A greasy protein surface edged with charges poses an awkward chemical problem: a partner has to cover the nonpolar side chains without stranding polar groups away from water. The surface here belonged to a sigma-70 family RNA polymerase sigma factor from Bacteroidales, and the partner was a 69-residue helical minibinder. All the structures and binding effects that follow were computed, and none was measured.

The target: MEDHILIKGITNGNEASFATLYSKYVDVLFSYGVGLGYEREIIKDAIQDVFLKLLNHKFAGSEITNLKFYLFRSLKNRLIDLHKNKIINEELDSCDFDFSIKVSILDDIIEAENKKILEQRINKLLDSLTSRQREAIVLRYVHELGYDEIASLLDMTPKASRKLVSRAMERMRNQELLLLLILFCKF

The starting binder: MPPTFDTKDEQLDWVMERLGGSAASRTLMRALFLIGADLLGFASADELVRFIQANPDELEEKAEDELDQ

Co-folded model of the target and the binder:
């Protein structure tokens, strides 16, 4: 189900195309918002606004090079705006949110103790990265964005985004990652 | 592109199915294999999975050599 087909359907008022596009991206957008450190209700409001903007903007049939990037950029911008309008000083981090990702391994085949070990090793590996390194790695490898798109989301040059990802990978070049991958294949 | 064997991540998908979890968790775990393959010079995550399955102790030894460099 190609994004350009869904966008054309949305432009023509096809409700099924919108529902399909929404279902395709809502969980990914929500996960990114959680990673940025925003509250769930603010993230839900921002996602709704992003899709409402998509419905009201008429893409002139020109190809969107990467709809996922457009949605991520729109979400991040909207979250920033909503946060500025909320004066309540949150106790965690008022200036820079620490990018995080929650890992959950759910499998009836894997015993609970082995699942806990895997989750702990994943978290230890990710905690070794800086906040920006974690975001860059997630954008690059989980969301499969290119360096130009990552650079735009992180407000840096494409050269800087390549270096950021490279340094994050260098920091992850350790025994912990390799042992984790071996354990994944054993279970 | 016409199908060739190994044009899909058969072994990676097999591992992901056994690990289970939510779609988000599967996506992250798949990304960890992609990162590992890139770091170790494998052409794909599936190639890395096949190597680990055939040579579990050898990869652990290779990882120690990489850390010493």
């Amino acid at each position: 189900m190609e994004d350009h087909i869904l966008i054309k359907g949305i432009t023509n008022g096809n409700e099924a195309s919108f529902a399909t596009l929404y279902s395709k991206y809502v969980d990914v957008l929500f996960s990114y918002g959680v990673g940025l450190g925003y509250e769930r209700e603010i993230i839900k409001d921002a996602i709704q606004d992003v899709f409402l903007k998509l419905l009201n903007h008429k893409f002139a049939g020109s190809e969107i090079t990467n709809l996922k990037f457009y949605l991520f950029r729109s979400l991040k911008n909207r979250l920033i705006d909503l946060h500025k309008n909320k004066i309540i000083n949150e106790e965690l981090d008022s200036c820079d949110f620490d990018f995080s990702i929650k890992v959950s391994i759910l499998d009836d085949i894997i015993e609970a103790e082995n699942k806990k070990i895997l989750e702990q090793r994943i978290n230890k590996l990710l905690d070794s990265l800086t906040s920006r390194q974690r975001e860059a790695i997630v954008l690059r490898y989980v969301h499969e964005l290119g360096y130009d798109e990552i650079a735009s989301l992180l407000d840096m040059t494409p050269k800087a985004s390549r270096k950021l990802v490279s340094r994050a990978m260098e920091r992850m070049r350790n025994q912990e990652l390799l042992l984790l991958l071996i354990l994944f294949c054993k279970f | 592109m016409p199908p060739t064997f190994d044009t899909k991540d058969e072994q990676l998908d097999w591992v992901m199915e056994r690990l289970g979890g939510s779609a988000a968790s599967r996506t992250l775990m798949r990304a960890l294999f992609l990162i590992g393959a890139d770091l170790l010079g494998f052409a794909s995550a599936d190639e890395l999975v096949r190597f680990i399955q055939a040579n579990p102790d050898e990869l652990e030894e290779k990882a120690e050599d990489e850390l010493d460099q």

Residues numbered above 100 are the target's, and the rest are the binder's. Each step was built on the best design so far, the current lead.

The run opened with L19A in helix 1, where the leucine lay against the target's I110, F184 and F187. The mutant was expected to bind about as well as the current lead, which stayed in place. Alanine kept only F184, but the binder's M16 now reached that ring too, perhaps compensating.

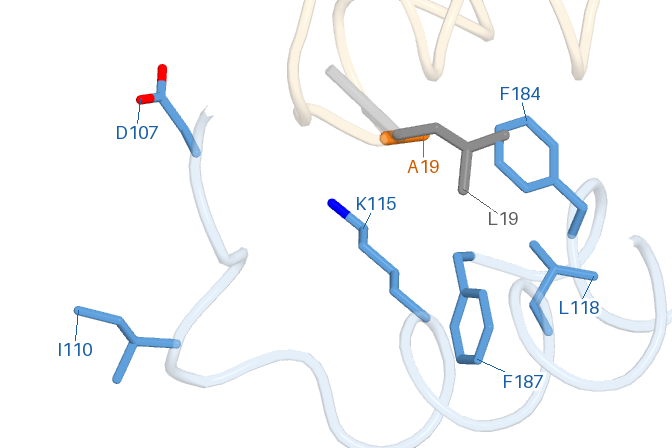
L19A near target I110, F184 and F187, with the old side chain gray, the new one orange and target residues blue. Only one of the repeated predictions is pictured each time, with dashes for its possible hydrogen bonds; only those that persist from model to model count as bonds in the text.

L48D replaced a helix 3 leucine that just grazed the target's L181. If it were made, binding would probably be compromised. The variant could not be placed reliably on the target, possibly because a carboxylate is costly in nonpolar surroundings.

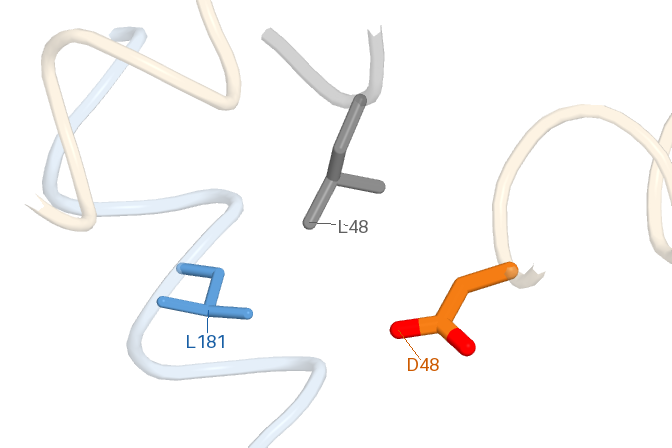
L48D beside target L181, with the variant overlaid on the earlier pose.

L48Y swapped the same leucine for an aromatic residue. In simulations, it was predicted to bind about as favorably as the current lead. The pose shifted and tyrosine still only brushed L181, suggesting that this position tolerated bulk better than negative charge.

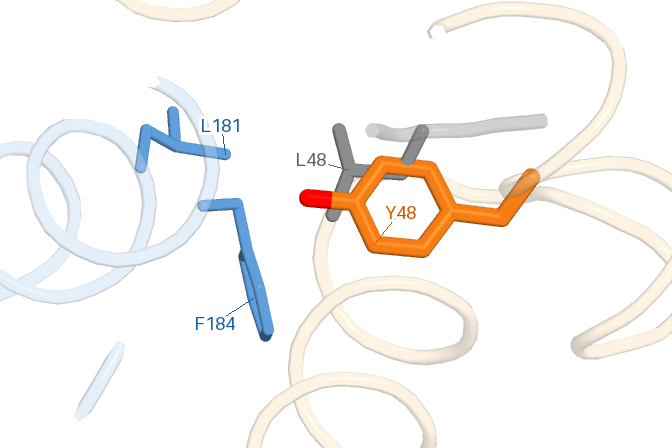
L48Y with target L181 and F184.

G36K altered a helix 2 glycine in faint contact with the target's L177 and L181. It was predicted to reduce affinity. No dependable complex emerged, and a long, charged side chain plausibly fitted badly against those leucines.

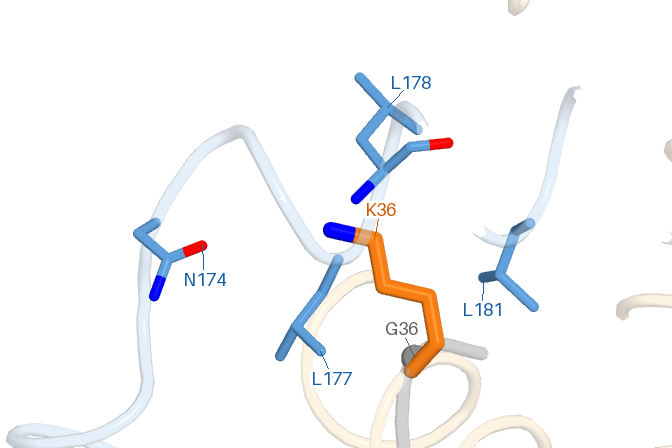
G36K among target N174, L177, L178 and L181.

K8V changed a helix 1 lysine that had no lasting contact with the target. The mutant was expected to bind more tightly, and it became the current lead. Valine made no steady contact either, but the binder's Q11 and L12 now met F184, Q11 also met C185, and L19 and L32 left F184. Any benefit was presumably indirect, perhaps through the seating of helix 1.

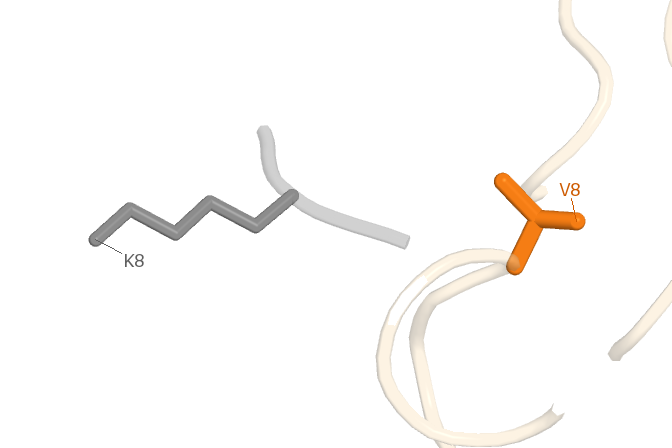
K8V with the old binder overlaid on the new pose and no target residue close enough to draw.

D38N removed the charge from a helix 2 aspartate that hydrogen-bonded to the target's Y141. If it were made, binding would probably be little changed. Asparagine rested against M169 instead, so the hydrogen bond seemed dispensable.

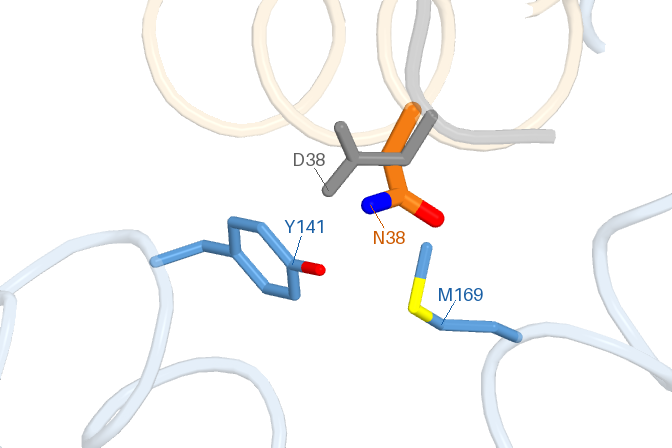
D38N with target Y141 and M169.

Q11R came next, at the glutamine lying against the target's F184 and C185. The variant was modelled as binding about as favorably as the current lead. Arginine traded that packing for a hydrogen bond to the C185 backbone, apparently an even exchange.

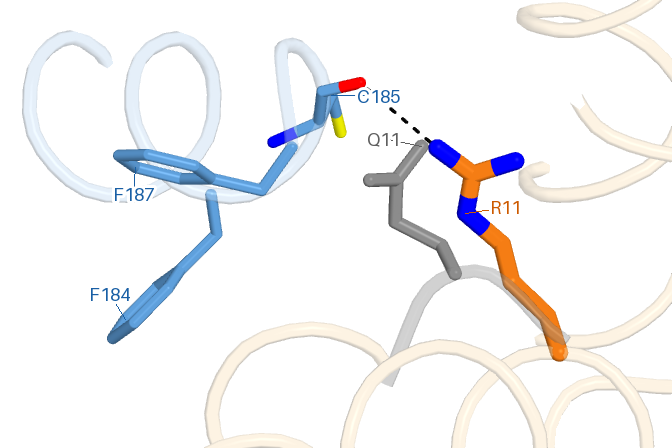
Q11R near target F184, C185 and F187.

L19F revisited the leucine that now leaned on the target's F187. The change was predicted to be affinity-neutral. Phenylalanine kept that contact, while the pose moved and the binder's Q11 and V15 lost F184. Neither a smaller nor a larger side chain had offered an advantage here.

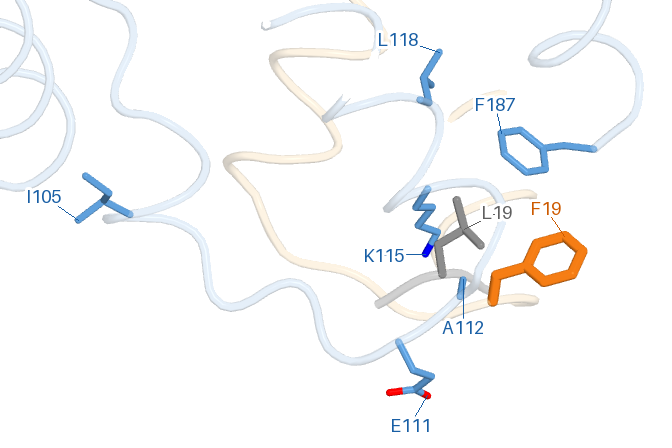
L19F near target K115, L118 and F187.

E60R reversed the charge of a helix 4 glutamate resting on the target's I182. The mutant was expected to bind much as the current lead did. Arginine merely skimmed L179, which suggested that little depended on the original contact.

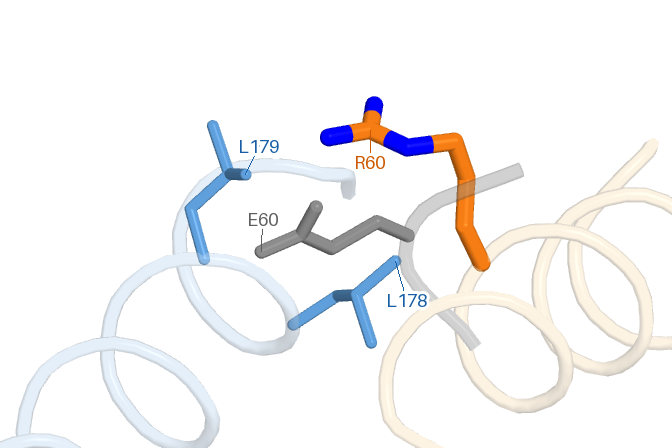
E60R near target L178 and L179, with the old binder overlaid on the new pose.

V15L enlarged a helix 1 valine that touched the target's F184 and F187. If it were made, binding would probably stay about the same. Leucine held both rings, but the binder's L12 and M16 lost F184 as L32 regained it, so the extra carbon seemed only to redistribute the packing.

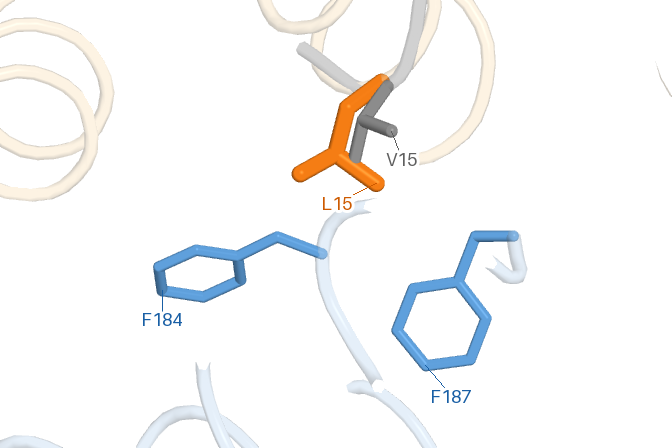
V15L against target F184 and F187.

Q11T shortened the glutamine next to the target's F184 and C185. In simulations, its computed binding roughly matched that of the current lead. Threonine hardly reached F184, another sign that position 11 contributed little.

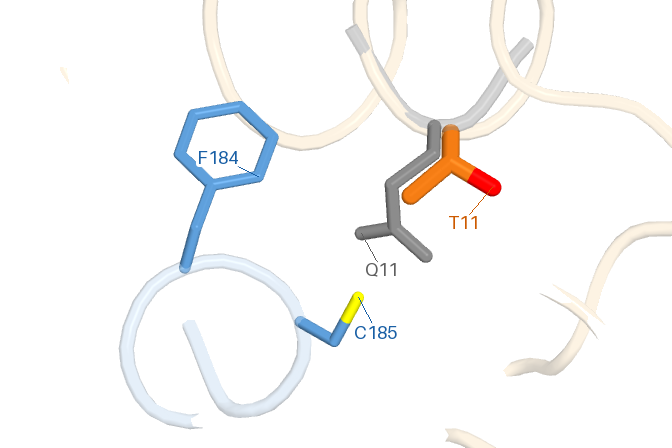
Q11T with target F184 and C185.

S25A took the hydroxyl off a helix 2 serine that lightly touched the target's S104. It was predicted to enhance affinity and became the current lead, with K8V retained. Alanine had no steady target contact. Farther away, the binder's P56 met K186, D57 formed a salt bridge with it, and A63 reached L179. Alanine may have stabilized the helix, though the local contacts did not explain the gain.

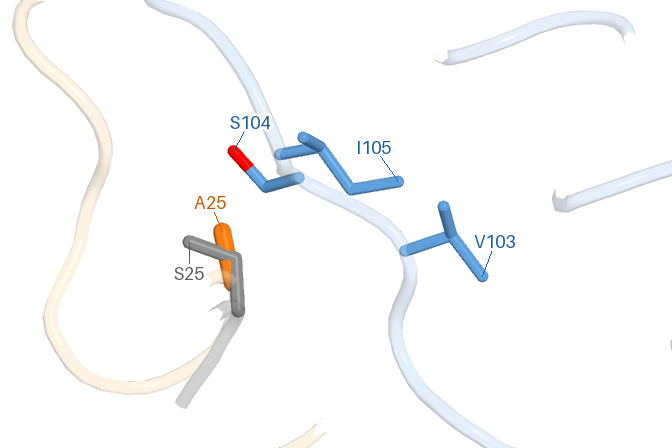
S25A beside target V103, S104 and I105.

G36A added a methyl group to the glycine near the target's L177 and L181. The mutant was expected to bind about as well as the current lead and was set aside. Alanine settled against L177, so there appeared to be room for a small nonpolar group where lysine had fared poorly.

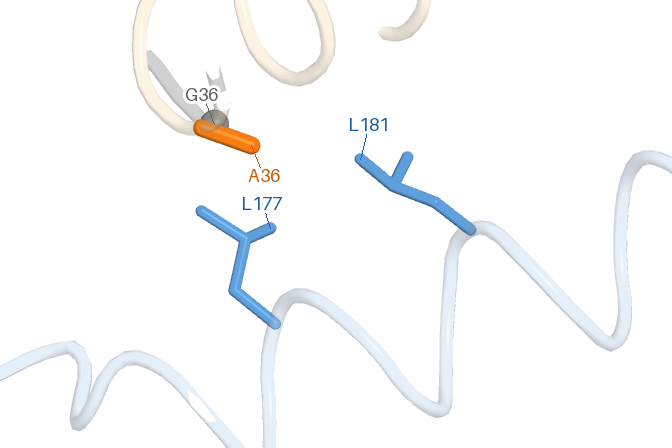
G36A with target L177 and L181.

One step combined R18H, L19F, L48N and I52L. R18 had grazed the target's F187, while L19 touched F187 and K115 and made a backbone hydrogen bond to the latter. In helix 3, L48 brushed L181, and I52 lay against L181, I182 and C185. If all four mutations were made, binding would probably be severely compromised. The complex could not be modelled with confidence. The polar residue at 48 recalled L48D, but no single mutation could be blamed.

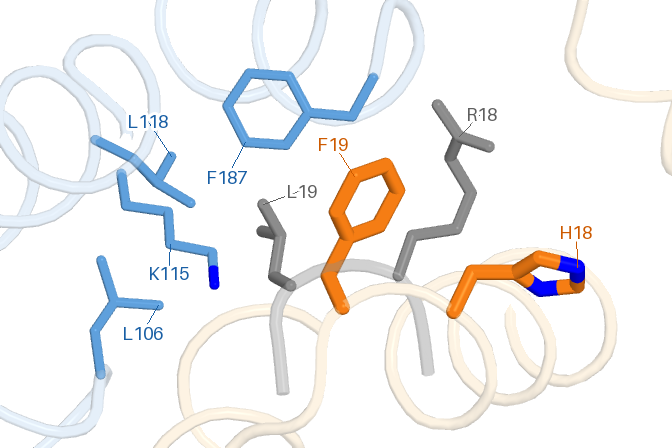
L19F and R18H near target K115, L118 and F187, with the variant overlaid on the earlier pose.

P2R replaced a proline in the binder's N-terminal loop that had no steady target partner. In simulations, the variant was predicted to bind less favorably than the current lead. Arginine hydrogen-bonded to the backbones of C185 and K186, and the binder's E66 paired with R173, but L39 lost M172, I52 lost I182 and P56 lost K186. The lost packing may have outweighed the new polar bonds.

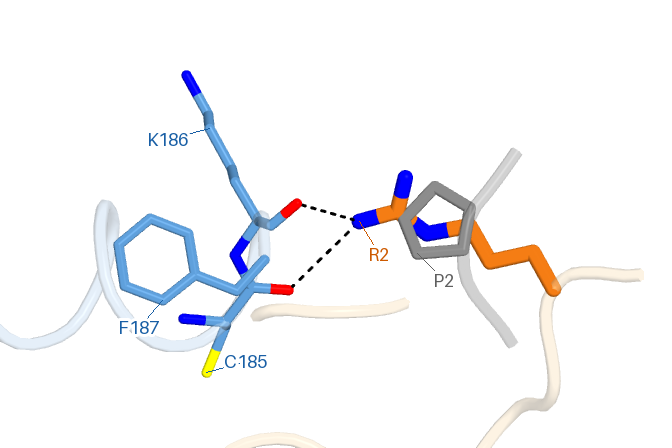
P2R with target C185, K186 and F187.

L12Q put an amide in place of the helix 1 leucine resting on the target's F184. It was predicted to reduce affinity sharply. Glutamine made no stable contact, the pose shifted, and the binder's V15 and M16 let go of F187 and F184, respectively. The leucine had probably helped hold this nonpolar cluster together.

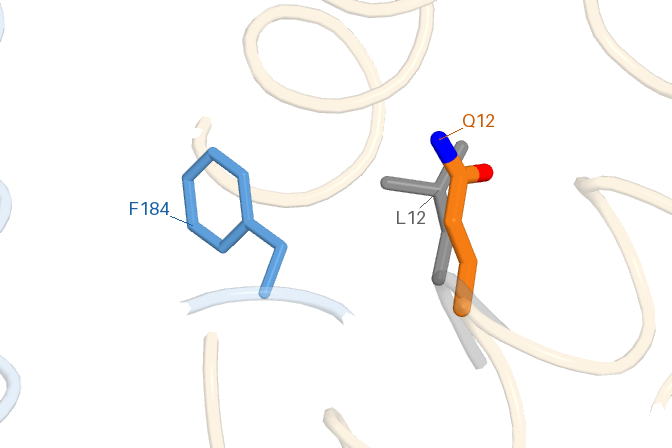
L12Q beside target F184.

Another step combined P2R, G36A, I52Y and K62E. P2 and helix 4's K62 had no regular target contacts, G36 skimmed L177 and L181, and I52 lay against L181, I182 and C185. The mutant was expected to bind more tightly and became the current lead.

R2 hydrogen-bonded to the target backbone from C185 to F187, A36 stayed in light contact with the nearby leucines, Y52 kept only C185, and E62 formed a salt bridge with R173. Alone, P2R had been unfavorable and G36A neutral, so the gain probably involved I52Y, K62E or an interplay among the four.

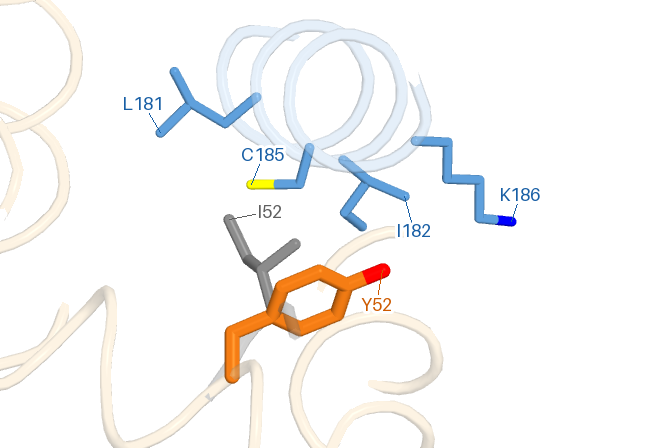
I52Y with target L181, I182, C185 and K186.

F33Y added a hydroxyl to the helix 2 phenylalanine nestled among the target's L181, F184 and C185. If it were made, binding would probably be badly weakened. Tyrosine kept L181 and F184 but lost C185, and the binder's M16 and L19 lost L118 and N114, respectively. A hydroxyl was likely hard to accommodate in such a greasy spot.

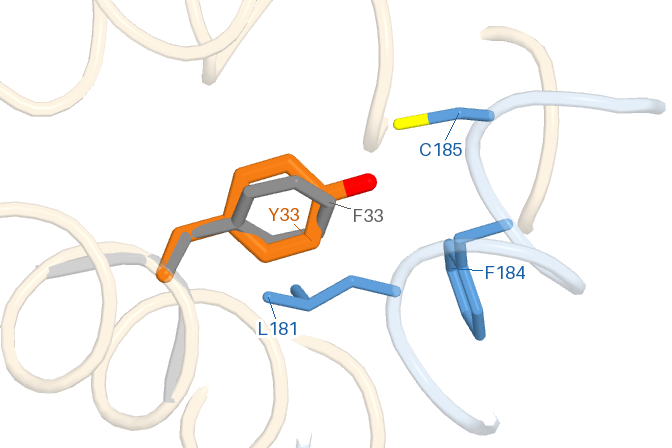
F33Y against target L181, F184 and C185.

The best design overall carried P2R, K8V, S25A, G36A, I52Y and K62E. It had a confidently modelled interface and was predicted to bind far better than the starting binder.

Its sequence: MRPTFDTVDEQLDWVMERLGGSAAARTLMRALFLIAADLLGFASADELVRFYQANPDELEEEAEDELDQ

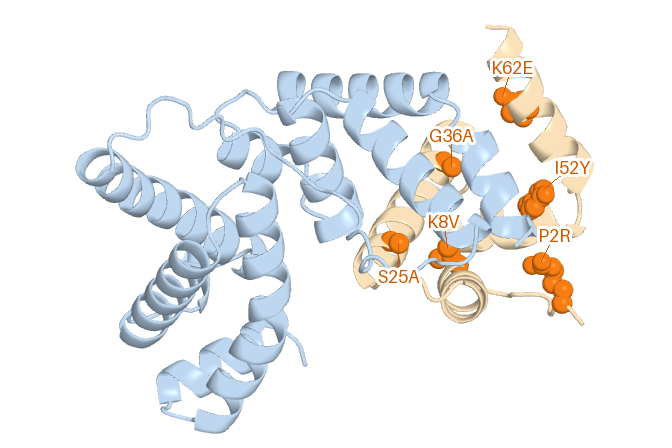
The final complex, with the target pale blue, the binder pale orange and side chains that differ from the start as orange spheres.

For this target, the predictions favored nonpolar cover over L181, F184, C185 and F187, above all from the binder's L12 and F33, with V15 and M16 alongside. Helix 2 carried much of the remaining interface, setting L28, M29, L32, I35 and L39 against a hydrophobic surface that included the target's I122, Y141, M169, M172 and L177. Those five binder residues were never varied, so their role rests on modelled contacts alone. Around the edge, the best design paired R30 with the target's E144, E60 with K186, and E62 and E66 with R173.

The predictions also favored valine at binder position 8 and alanine at 25, although neither held a steady target contact. Position 36 suited glycine or alanine, while 11, 19, 38 and 60 tolerated the single substitutions tried. They argued against an amide at 12, a ring hydroxyl at 33, a long charged side chain at 36 and a carboxylate at 48, and against trusting a new hydrogen bond that comes with lost packing elsewhere.